# Side-chain substitutions in a minibinder against a bacterial VOC domain-containing protein

The target was a bacterial VOC domain-containing protein.

Target sequence: MQIKFSSITVIDQEQALQFYTRQLGFTKMADIPMGPYRWLTVISPEGVEGTELVLEPLGFPPSAAYQKALFDAGIPATAFITKDIQAEYKRLKEAGVVFRGEPVSMGPITAVLFEDTCGNLINLVQPPM

Starting minibinder sequence: QDEDEKVEEVLEALEELAAMMKKGDRPPGAPELFNLMQTLFAEFSDDEVRRIIAKFNEMLEEQ

Predicted starting complex, target first:
Amino acid sequence: MQIKFSSITVIDQEQALQFYTRQLGFTKMADIPMGPYRWLTVISPEGVEGTELVLEPLGFPPSAAYQKALFDAGIPATAFITKDIQAEYKRLKEAGVVFRGEPVSMGPITAVLFEDTCGNLINLVQPPM
Amino acid sequence: QDEDEKVEEVLEALEELAAMMKKGDRPPGAPELFNLMQTLFAEFSDDEVRRIIAKFNEMLEEQ
Repeated sequence: MQIKFSSITVIDQEQALQFYTRQLGFTKMADIPMGPYRWLTVISPEGVEGTELVLEPLGFPPSAAYQKALFDAGIPATAFITKDIQAEYKRLKEAGVVFRGEPVSMGPITAVLFEDTCGNLINLVQPPM
Repeated sequence: QDEDEKVEEVLEALEELAAMMKKGDRPPGAPELFNLMQTLFAEFSDDEVRRIIAKFNEMLEEQ
């Protein structure tokens, strides 16, 4: 059993593509017109080979309500892993990414939240060296 | 052989989905559509998926 696709819901697919590629440094993998939407996926160059992140639209009202509830509560939609959170924080902040504070150490783990501009908070995490 | 039968079964399912989307209050981007795409990429090549979805887009545009 493999995980090939994981999804994150986004308010606007084109805006999400720009953020995830230009600011985060992900690469577009698929972009296929699908009715009023796009089958739109990205990969991380540093990520698990063959695993794609689907930038899924909010065309289903319960999904939109759930995303908003998480965001308003300060709960991240998911976590992204980095090898060097201090360098990544500096790079992303210089690229205009909005962070909820500075990286905080919690034992062997260091983490910080950022806004993906697509309705989500992302937990950026550096695990133990 | 088996690929042609699989493609026909998928096209039949897409016709049913397109008909439901045209009739009902199913919002664009319904989870069924995105789940179907995930299934298509598990079974078909990228070229085959693109052709199947092109036919689906035509079904949605039909009156």

All structures and changes in binding described here were computed from modelled interfaces, and none was measured.

## Design 1: M37A and F41M

Together, M37A and F41M were expected to reduce affinity, so the starting design remained the running best. Both positions lay in the binder's second helix. Ala37 still touched the target's Met34 and Trp39, although with far less side chain than methionine, while Met41 kept the target's Phe5 and Trp39 but lost Ile32. Binder Phe34 gained a contact with target Arg38. Thinner coverage of this hydrophobic strand surface may have caused the decline, but the substitutions could not be judged separately.

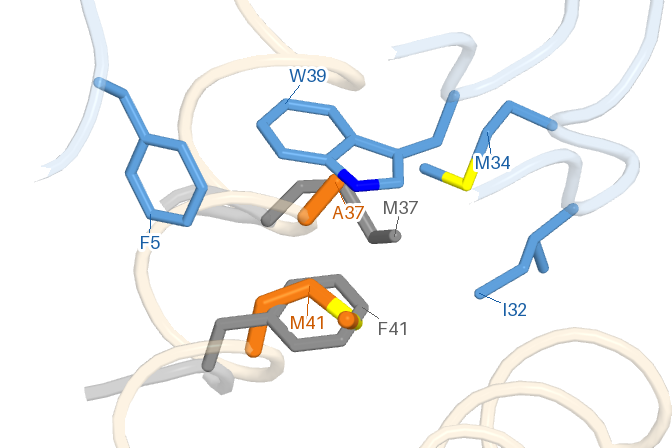
F41M and M37A beside target Phe5, Ile32, Met34 and Trp39, with old side chains in gray, new ones in orange and target residues in blue. These views use one predicted model apiece and draw its polar contacts as dashes; the discussion ignores those that don't recur across predictions.

## Design 2: M37D, F41Y and R50E

A large reduction in affinity was predicted for M37D, F41Y and R50E, and all three were discarded. The binder could not be placed reliably on the target. Previously, its Met37 and Phe41 had covered the hydrophobic patch around target Trp39, and Arg50, in the third helix, had rested on target Ile32. Burying an aspartate against such a surface would be costly, which offered one plausible explanation, though the added hydroxyl and reversed charge might also have contributed.

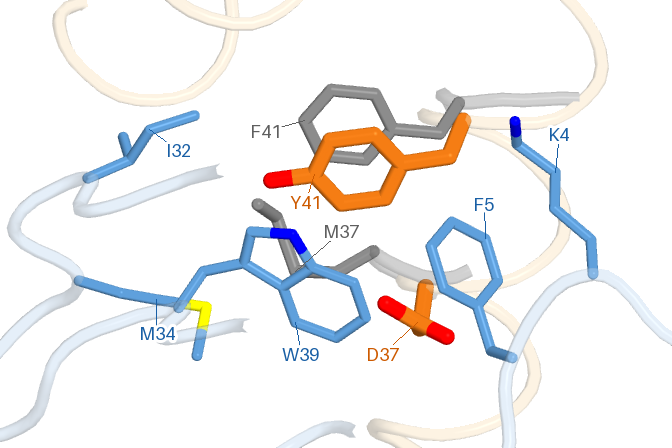
F41Y and M37D laid onto the earlier design's pose, with target Lys4, Phe5, Ile32, Met34 and Trp39.

## Design 3: Q38R and S45E

The combination of Q38R and S45E was expected to enhance affinity and became the running best. In the binder's second helix, Gln38 had packed against target Phe5 and Trp39. Arginine preserved that packing and added a hydrogen bond to target Ser7 and a salt bridge with target Glu56. Its long aliphatic stem and charged tip suited a site where aromatic and polar groups lay together. Binder loop position 45 made no steady contact in either form, so Q38R was the likelier contributor, although it was not tested alone.

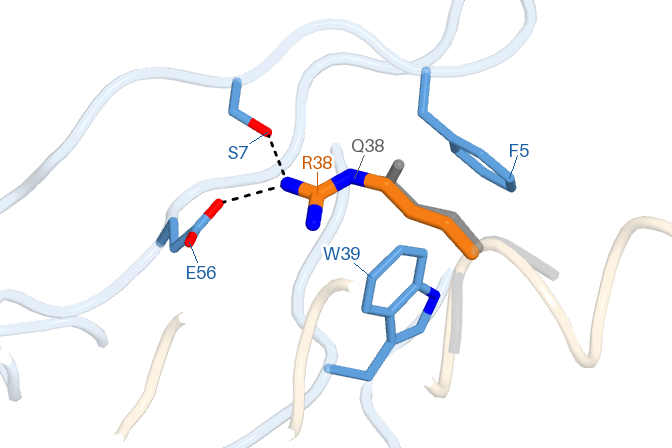
Q38R with target Phe5, Ser7, Trp39 and Glu56.

## Design 4: F34A and F41Q

With F34A and F41Q, affinity was expected to fall sharply, and the running best was retained. Binder Phe34 had spanned target Met34, Tyr37, Trp39, Val54, Glu56 and Pro57, whereas alanine only grazed part of that site. Gln41 packed on and hydrogen-bonded to target Trp39 but gave up Phe5 and Ile32. Binder Asn57 also lost its hydrogen bonds to the backbone of target Pro33 and Gly35. New contacts from binder Met37 and Val49 to target Ile32, and from Arg50 to the backbone of target Asp31, apparently could not replace the aromatic packing.

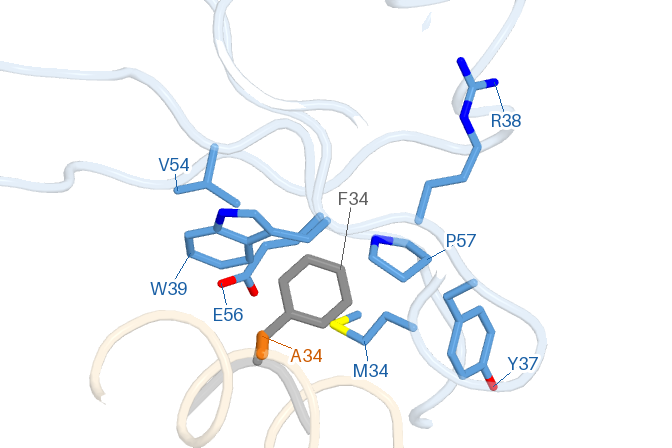
F34A with target Met34, Tyr37, Arg38, Trp39, Val54, Glu56 and Pro57.

## Design 5: M37Q

M37Q alone was expected to reduce affinity greatly and was not kept. Glutamine lay against target Met34 and Trp39 just as methionine had, so the contacts themselves did not explain the loss. The two side chains are similar in length, but an amide pays to shed water when it is buried without hydrogen-bonding partners. Binder position 37 therefore appeared to need nonpolar character as well as reach.

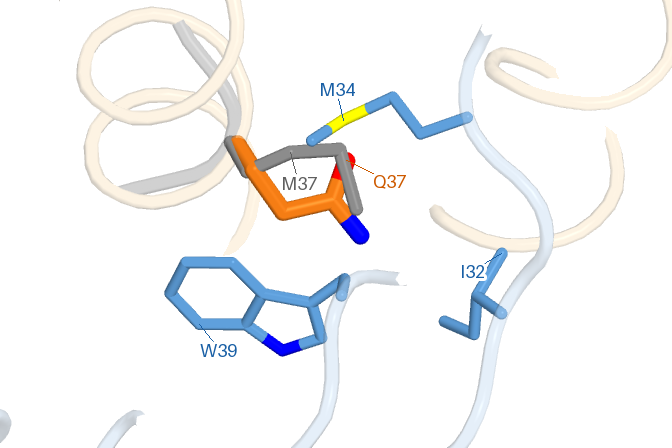
M37Q with target Ile32, Met34 and Trp39.

## Design 6: A30N and F34L

Pairing A30N with F34L brought a steep drop in expected affinity, leaving the running best unchanged. No dependable binding pose emerged. Binder Ala30 had sat against target Tyr37 and Gly59, where a larger polar group might have fitted poorly. Leucine at binder position 34 remained hydrophobic but lacked the broad, flat ring that had reached from target Met34 to Pro57. Either substitution could have been responsible.

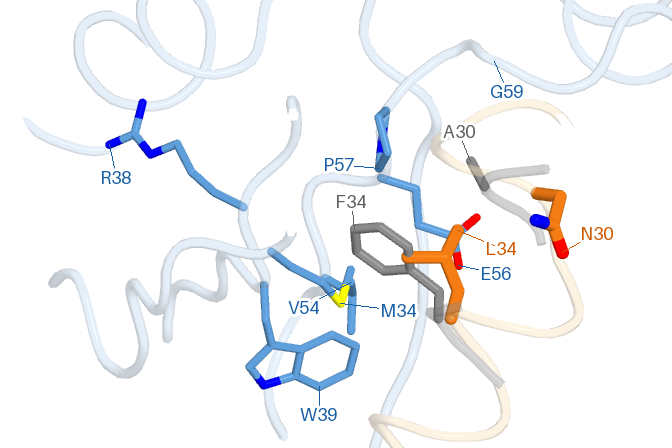
F34L and A30N with target Met34, Arg38, Trp39, Val54, Glu56, Pro57 and Gly59.

## Design 7: I52L

I52L was expected to enhance affinity and was carried into the running best. Neither side chain at this position in the binder's third helix touched the target steadily. Elsewhere, binder Ala30 lost its contact with target Gly59, and binder Leu33 its contact with target Tyr37. The interface thus offered no explanation for the gain. Leucine generally favors helices more than isoleucine does, so an effect on the binder's own fold was possible.

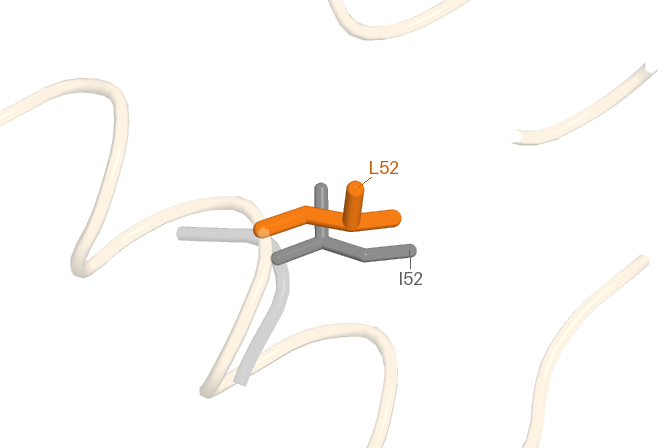
I52L, with no target residue near enough to be drawn.

## Design 8: P27G and P31K

Expected affinity rose with P27G and P31K, and both joined the running best. They lay toward the beginning of the binder's second helix. Pro27 had packed on target Pro61, while glycine only brushed the stretch from Gly59 to Pro61. Lys31 preserved the former proline's contact with target Phe60 and added a salt bridge to Glu56, the carboxylate already engaged by binder Arg38. Binder Met21 also gained packing on target Tyr37, and binder Pro28 on Phe60. The new charge pair was a plausible source of improvement, as was a backbone freed of two prolines.

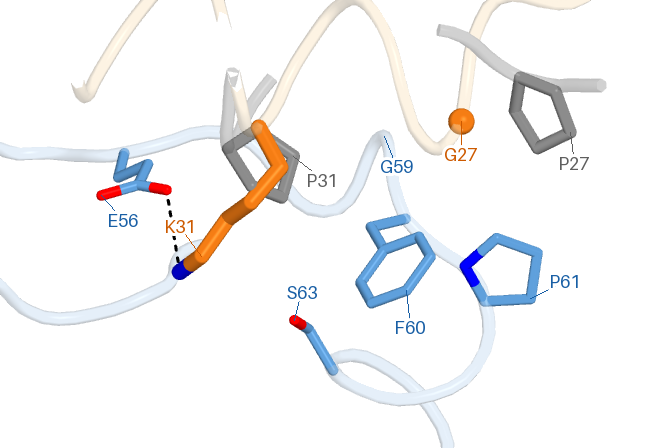
P27G and P31K with target Glu56, Gly59, Phe60, Pro61 and Ser63.

## Design 9: A19G, P28V and F41M

Introducing A19G, P28V and F41M was expected to enhance affinity, and this design became the running best. Position 19, in the binder's first helix, had no steady target contact before or after. Val28 took over the proline's packing on target Phe60, and Met41 covered target Phe5, Ile32 and Trp39 as phenylalanine had. These unchanged partners left the gain unexplained. Unlike in Design 1, however, Met41 was accompanied by binder Met37 and reached Ile32, suggesting that an aromatic ring was dispensable here in suitable surroundings.

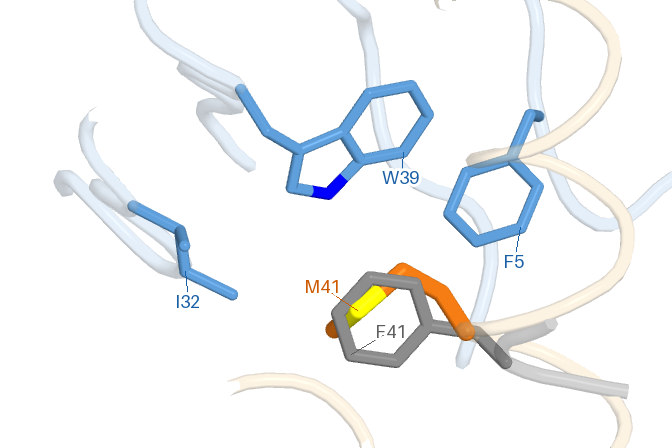
F41M with target Phe5, Ile32 and Trp39.

## Design 10: E9A and E48V

E9A and E48V were expected to leave affinity essentially unchanged and were not adopted. The positions, in the binder's first and third helices, formed no lasting contact with the target in either design. Removing these negative charges presumably mattered little because they had no partners across the interface.

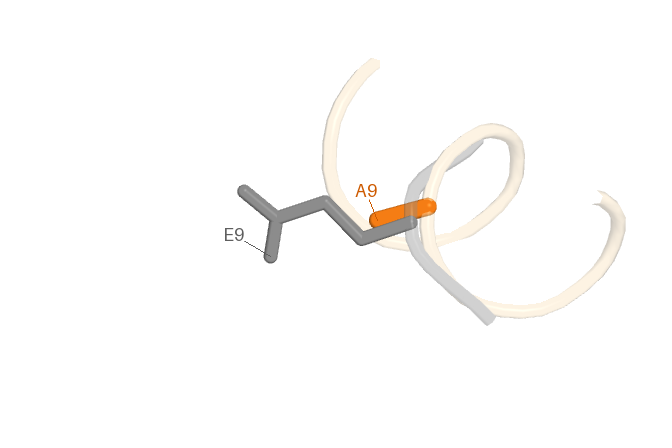
E9A, with no target residue close enough to appear.

## Design 11: E8R and R26V

No appreciable change in affinity was predicted for E8R and R26V, so the running best stood. Binder position 8 stayed clear of the target with either charge. Binder Arg26 had only skimmed target Pro36 and Tyr37, and valine skimmed Tyr37 alone. So slight a contact at the rim probably offered little to gain or lose.

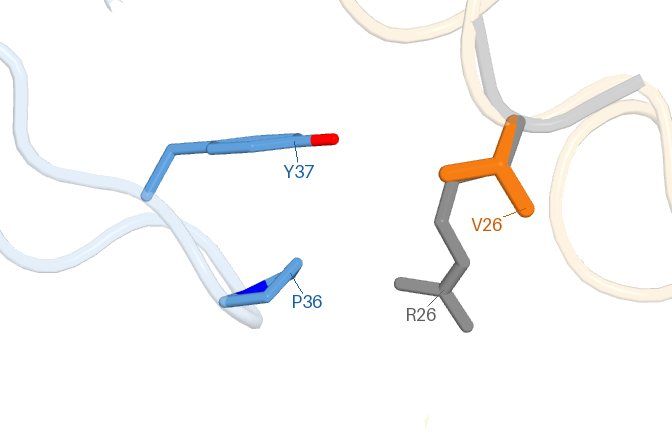
R26V with target Pro36 and Tyr37.

## Design 12: N35A, A42T and K55E

Expected affinity held about level after N35A, A42T and K55E, none of which was retained. Binder positions 35 and 55 lacked steady contacts throughout. In the second helix, Ala42 had packed on target Lys4, and threonine packed on the neighboring Phe5 instead. This looked like an even exchange between small side chains at the edge of the site.

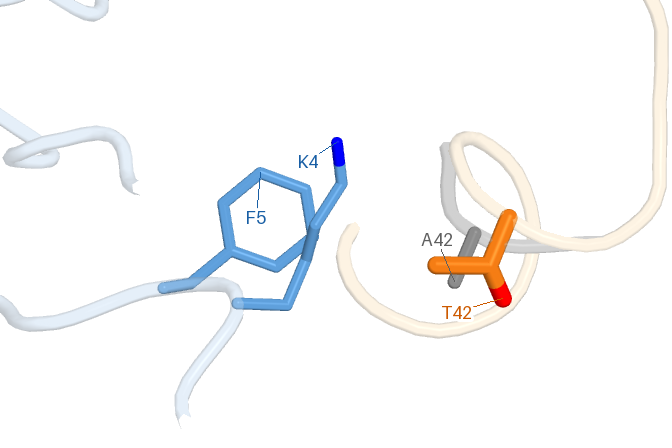
A42T with target Lys4 and Phe5.

## Design 13: D46E, I53M and E62R

The set D46E, I53M and E62R was expected to have little effect on affinity and did not replace the running best. In the binder's third helix, the longer Glu46 reached target Ile32, and Met53 reproduced isoleucine's packing on target Ile32 and Met34. Binder loop position 62 remained out of contact. Binder Asn57 lost its hydrogen bond to the backbone of target Pro33, so small gains and losses may have cancelled.

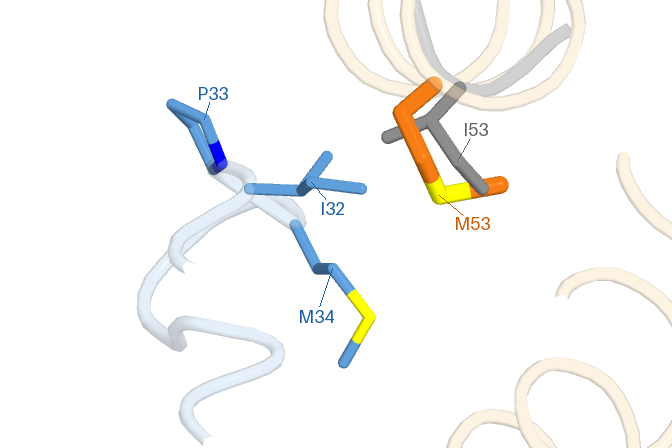
I53M with target Ile32, Pro33 and Met34.

## Design 14: R26K, F56R and L60K

R26K, F56R and L60K were expected to reduce affinity severely and were set aside. The binder shifted on the target, and Lys26 lost the arginine's faint contacts. Binder Phe56 and Leu60 had lightly touched the target between Met34 and Pro36, whereas Arg56 now grazed Ile32 and Pro33, and Lys60 grazed Pro33. Binder Arg50 lost target Ile32, and binder Ile53 lost both Ile32 and Met34.

In the new pose, binder Ala30 met target Gly59 and binder Phe44 formed a backbone hydrogen bond to target Lys4, but binder Asp46 approached the like-charged target Glu52. Charging two hydrophobic positions may have disturbed the packing that held the third helix in place.

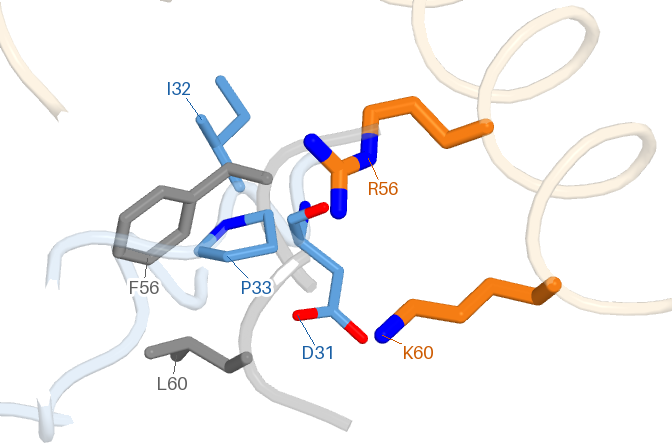
F56R and L60K, with the old binder laid onto the new pose, beside target Asp31, Ile32 and Pro33.

## Design 15: M21F and D46E

For M21F with D46E, affinity was expected to stay much the same, and the running best was kept. Phe21, in the binder's first helix, lay on target Pro36 and Tyr37 as methionine had, while binder Glu46 made only a glancing contact with target Ile32. The surface at Pro36 and Tyr37 seemed to accept either hydrophobic side chain.

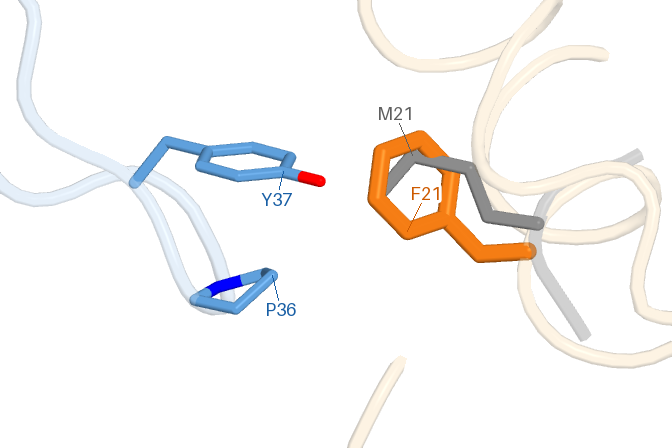
M21F with target Pro36 and Tyr37.

## Design 16: G27H and F34M

Combining G27H with F34M was expected to reduce affinity, and neither was carried forward. Binder His27 improved on glycine's faint contacts by hydrogen-bonding to the backbone of target Gly59 and packing on Pro61. Methionine at binder position 34, however, kept only target Trp39, Glu56 and Pro57, losing Met34, Tyr37 and Val54. As with alanine and leucine, the decline was consistent with a need for the broad ring, although each replacement had come with another substitution.

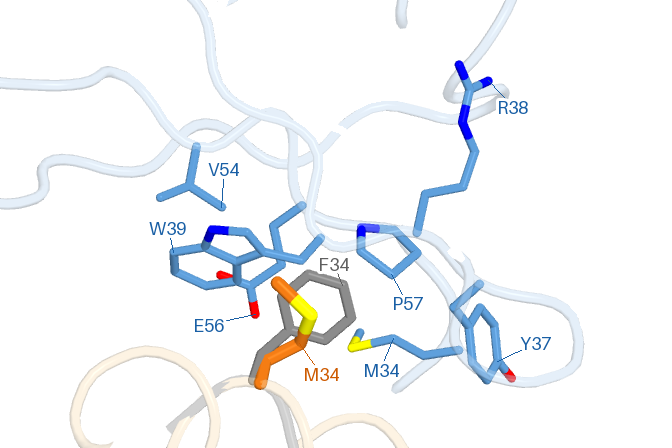
Binder substitution F34M with target Met34, Tyr37, Arg38, Trp39, Val54, Glu56 and Pro57.

## Design 17: G27V and A42D

Expected affinity declined with G27V and A42D, so the running best stayed in place. Binder Val27 packed on target Gly59 and Phe60, Asp42 added a salt bridge to its packing on target Lys4, and binder Phe34 gained target Arg38. Against these additions, binder Lys31 lost target Phe60. The contacts did not clearly account for the result, though an exposed salt bridge is often worth little, and both valine and aspartate can be awkward in a helix.

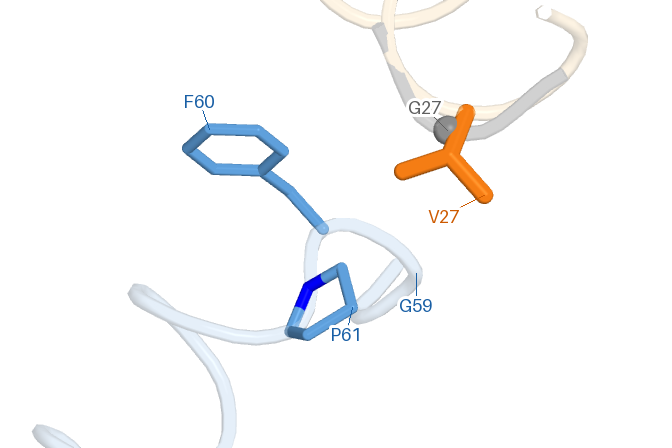
G27V with target Gly59, Phe60 and Pro61.

## Design 18: A30I, K31Y and V49S

A reduction in affinity was expected from A30I, K31Y and V49S, which were not retained. Binder Ile30 touched target Tyr37 as alanine had, but binder Phe34 lost that contact, perhaps through crowding. Tyr31 kept the packing on target Phe60 while forfeiting the salt bridge to Glu56, and Ser49 gave up valine's slight contact with target Ile32. The result fitted a useful role for binder Lys31 without isolating it.

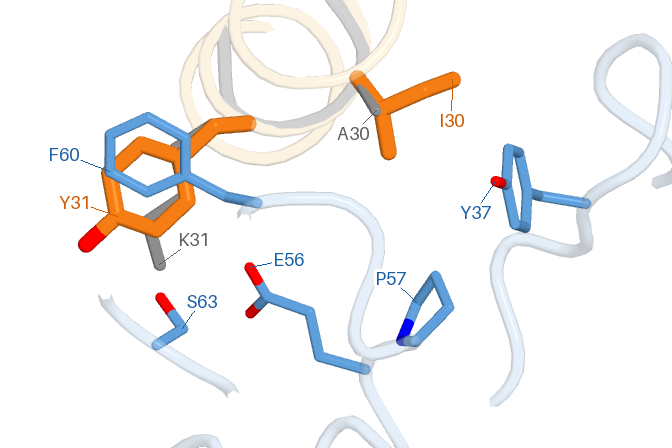
K31Y and A30I with target Tyr37, Glu56, Pro57, Phe60 and Ser63.

## The final design and the target's preferences

Design 9 was the best overall, carrying A19G, P27G, P28V, P31K, Q38R, F41M, S45E and I52L. Its interface was modelled with confidence, and it was expected to have much greater affinity than the starting design.

Final sequence: QDEDEKVEEVLEALEELAGMMKKGDRGVGAKELFNLMRTLMAEFEDDEVRRLIAKFNEMLEEQ

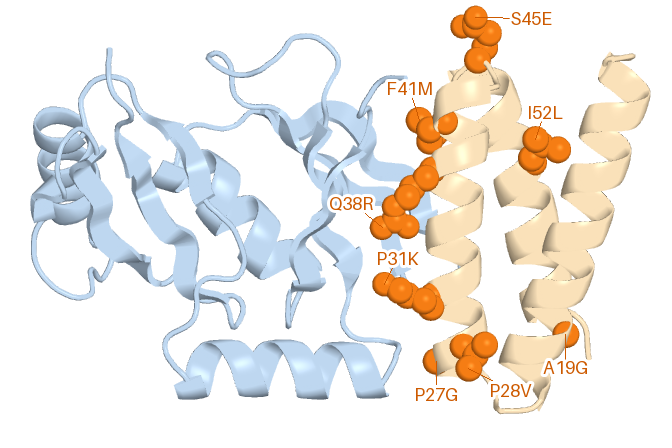
The whole final complex, with the target in pale blue, the binder in pale orange and side chains that differ from the start as orange spheres.

The predictions favored a binder whose second helix covered the hydrophobic strands around target Trp39. This called for a broad aromatic ring at binder position 34, a long nonpolar side chain such as methionine at 37, and methionine or phenylalanine at 41. Beside that core, they favored Lys31 and Arg38, whose stems packed on target aromatic rings while their charged ends met target Glu56.

Support came from hydrophobic residues at binder positions 21, 28, 33 and 53, which lay against target Pro36 and Tyr37, Phe60, Met34 and Ile32, respectively. Binder Arg50 also rested on target Ile32, and Asn57 hydrogen-bonded to the backbone of target Pro33 and Gly35. The best design kept binder positions 27, 30 and 42 small, and extra contacts at the rim did not ensure a predicted gain.

The clearest feature to avoid was a polar side chain at binder position 37. With less certainty, because the substitutions came in groups, the predictions also disfavored replacing Phe34, removing the positive charge at 31, putting glutamine at 41, or introducing charges at 56 and 60.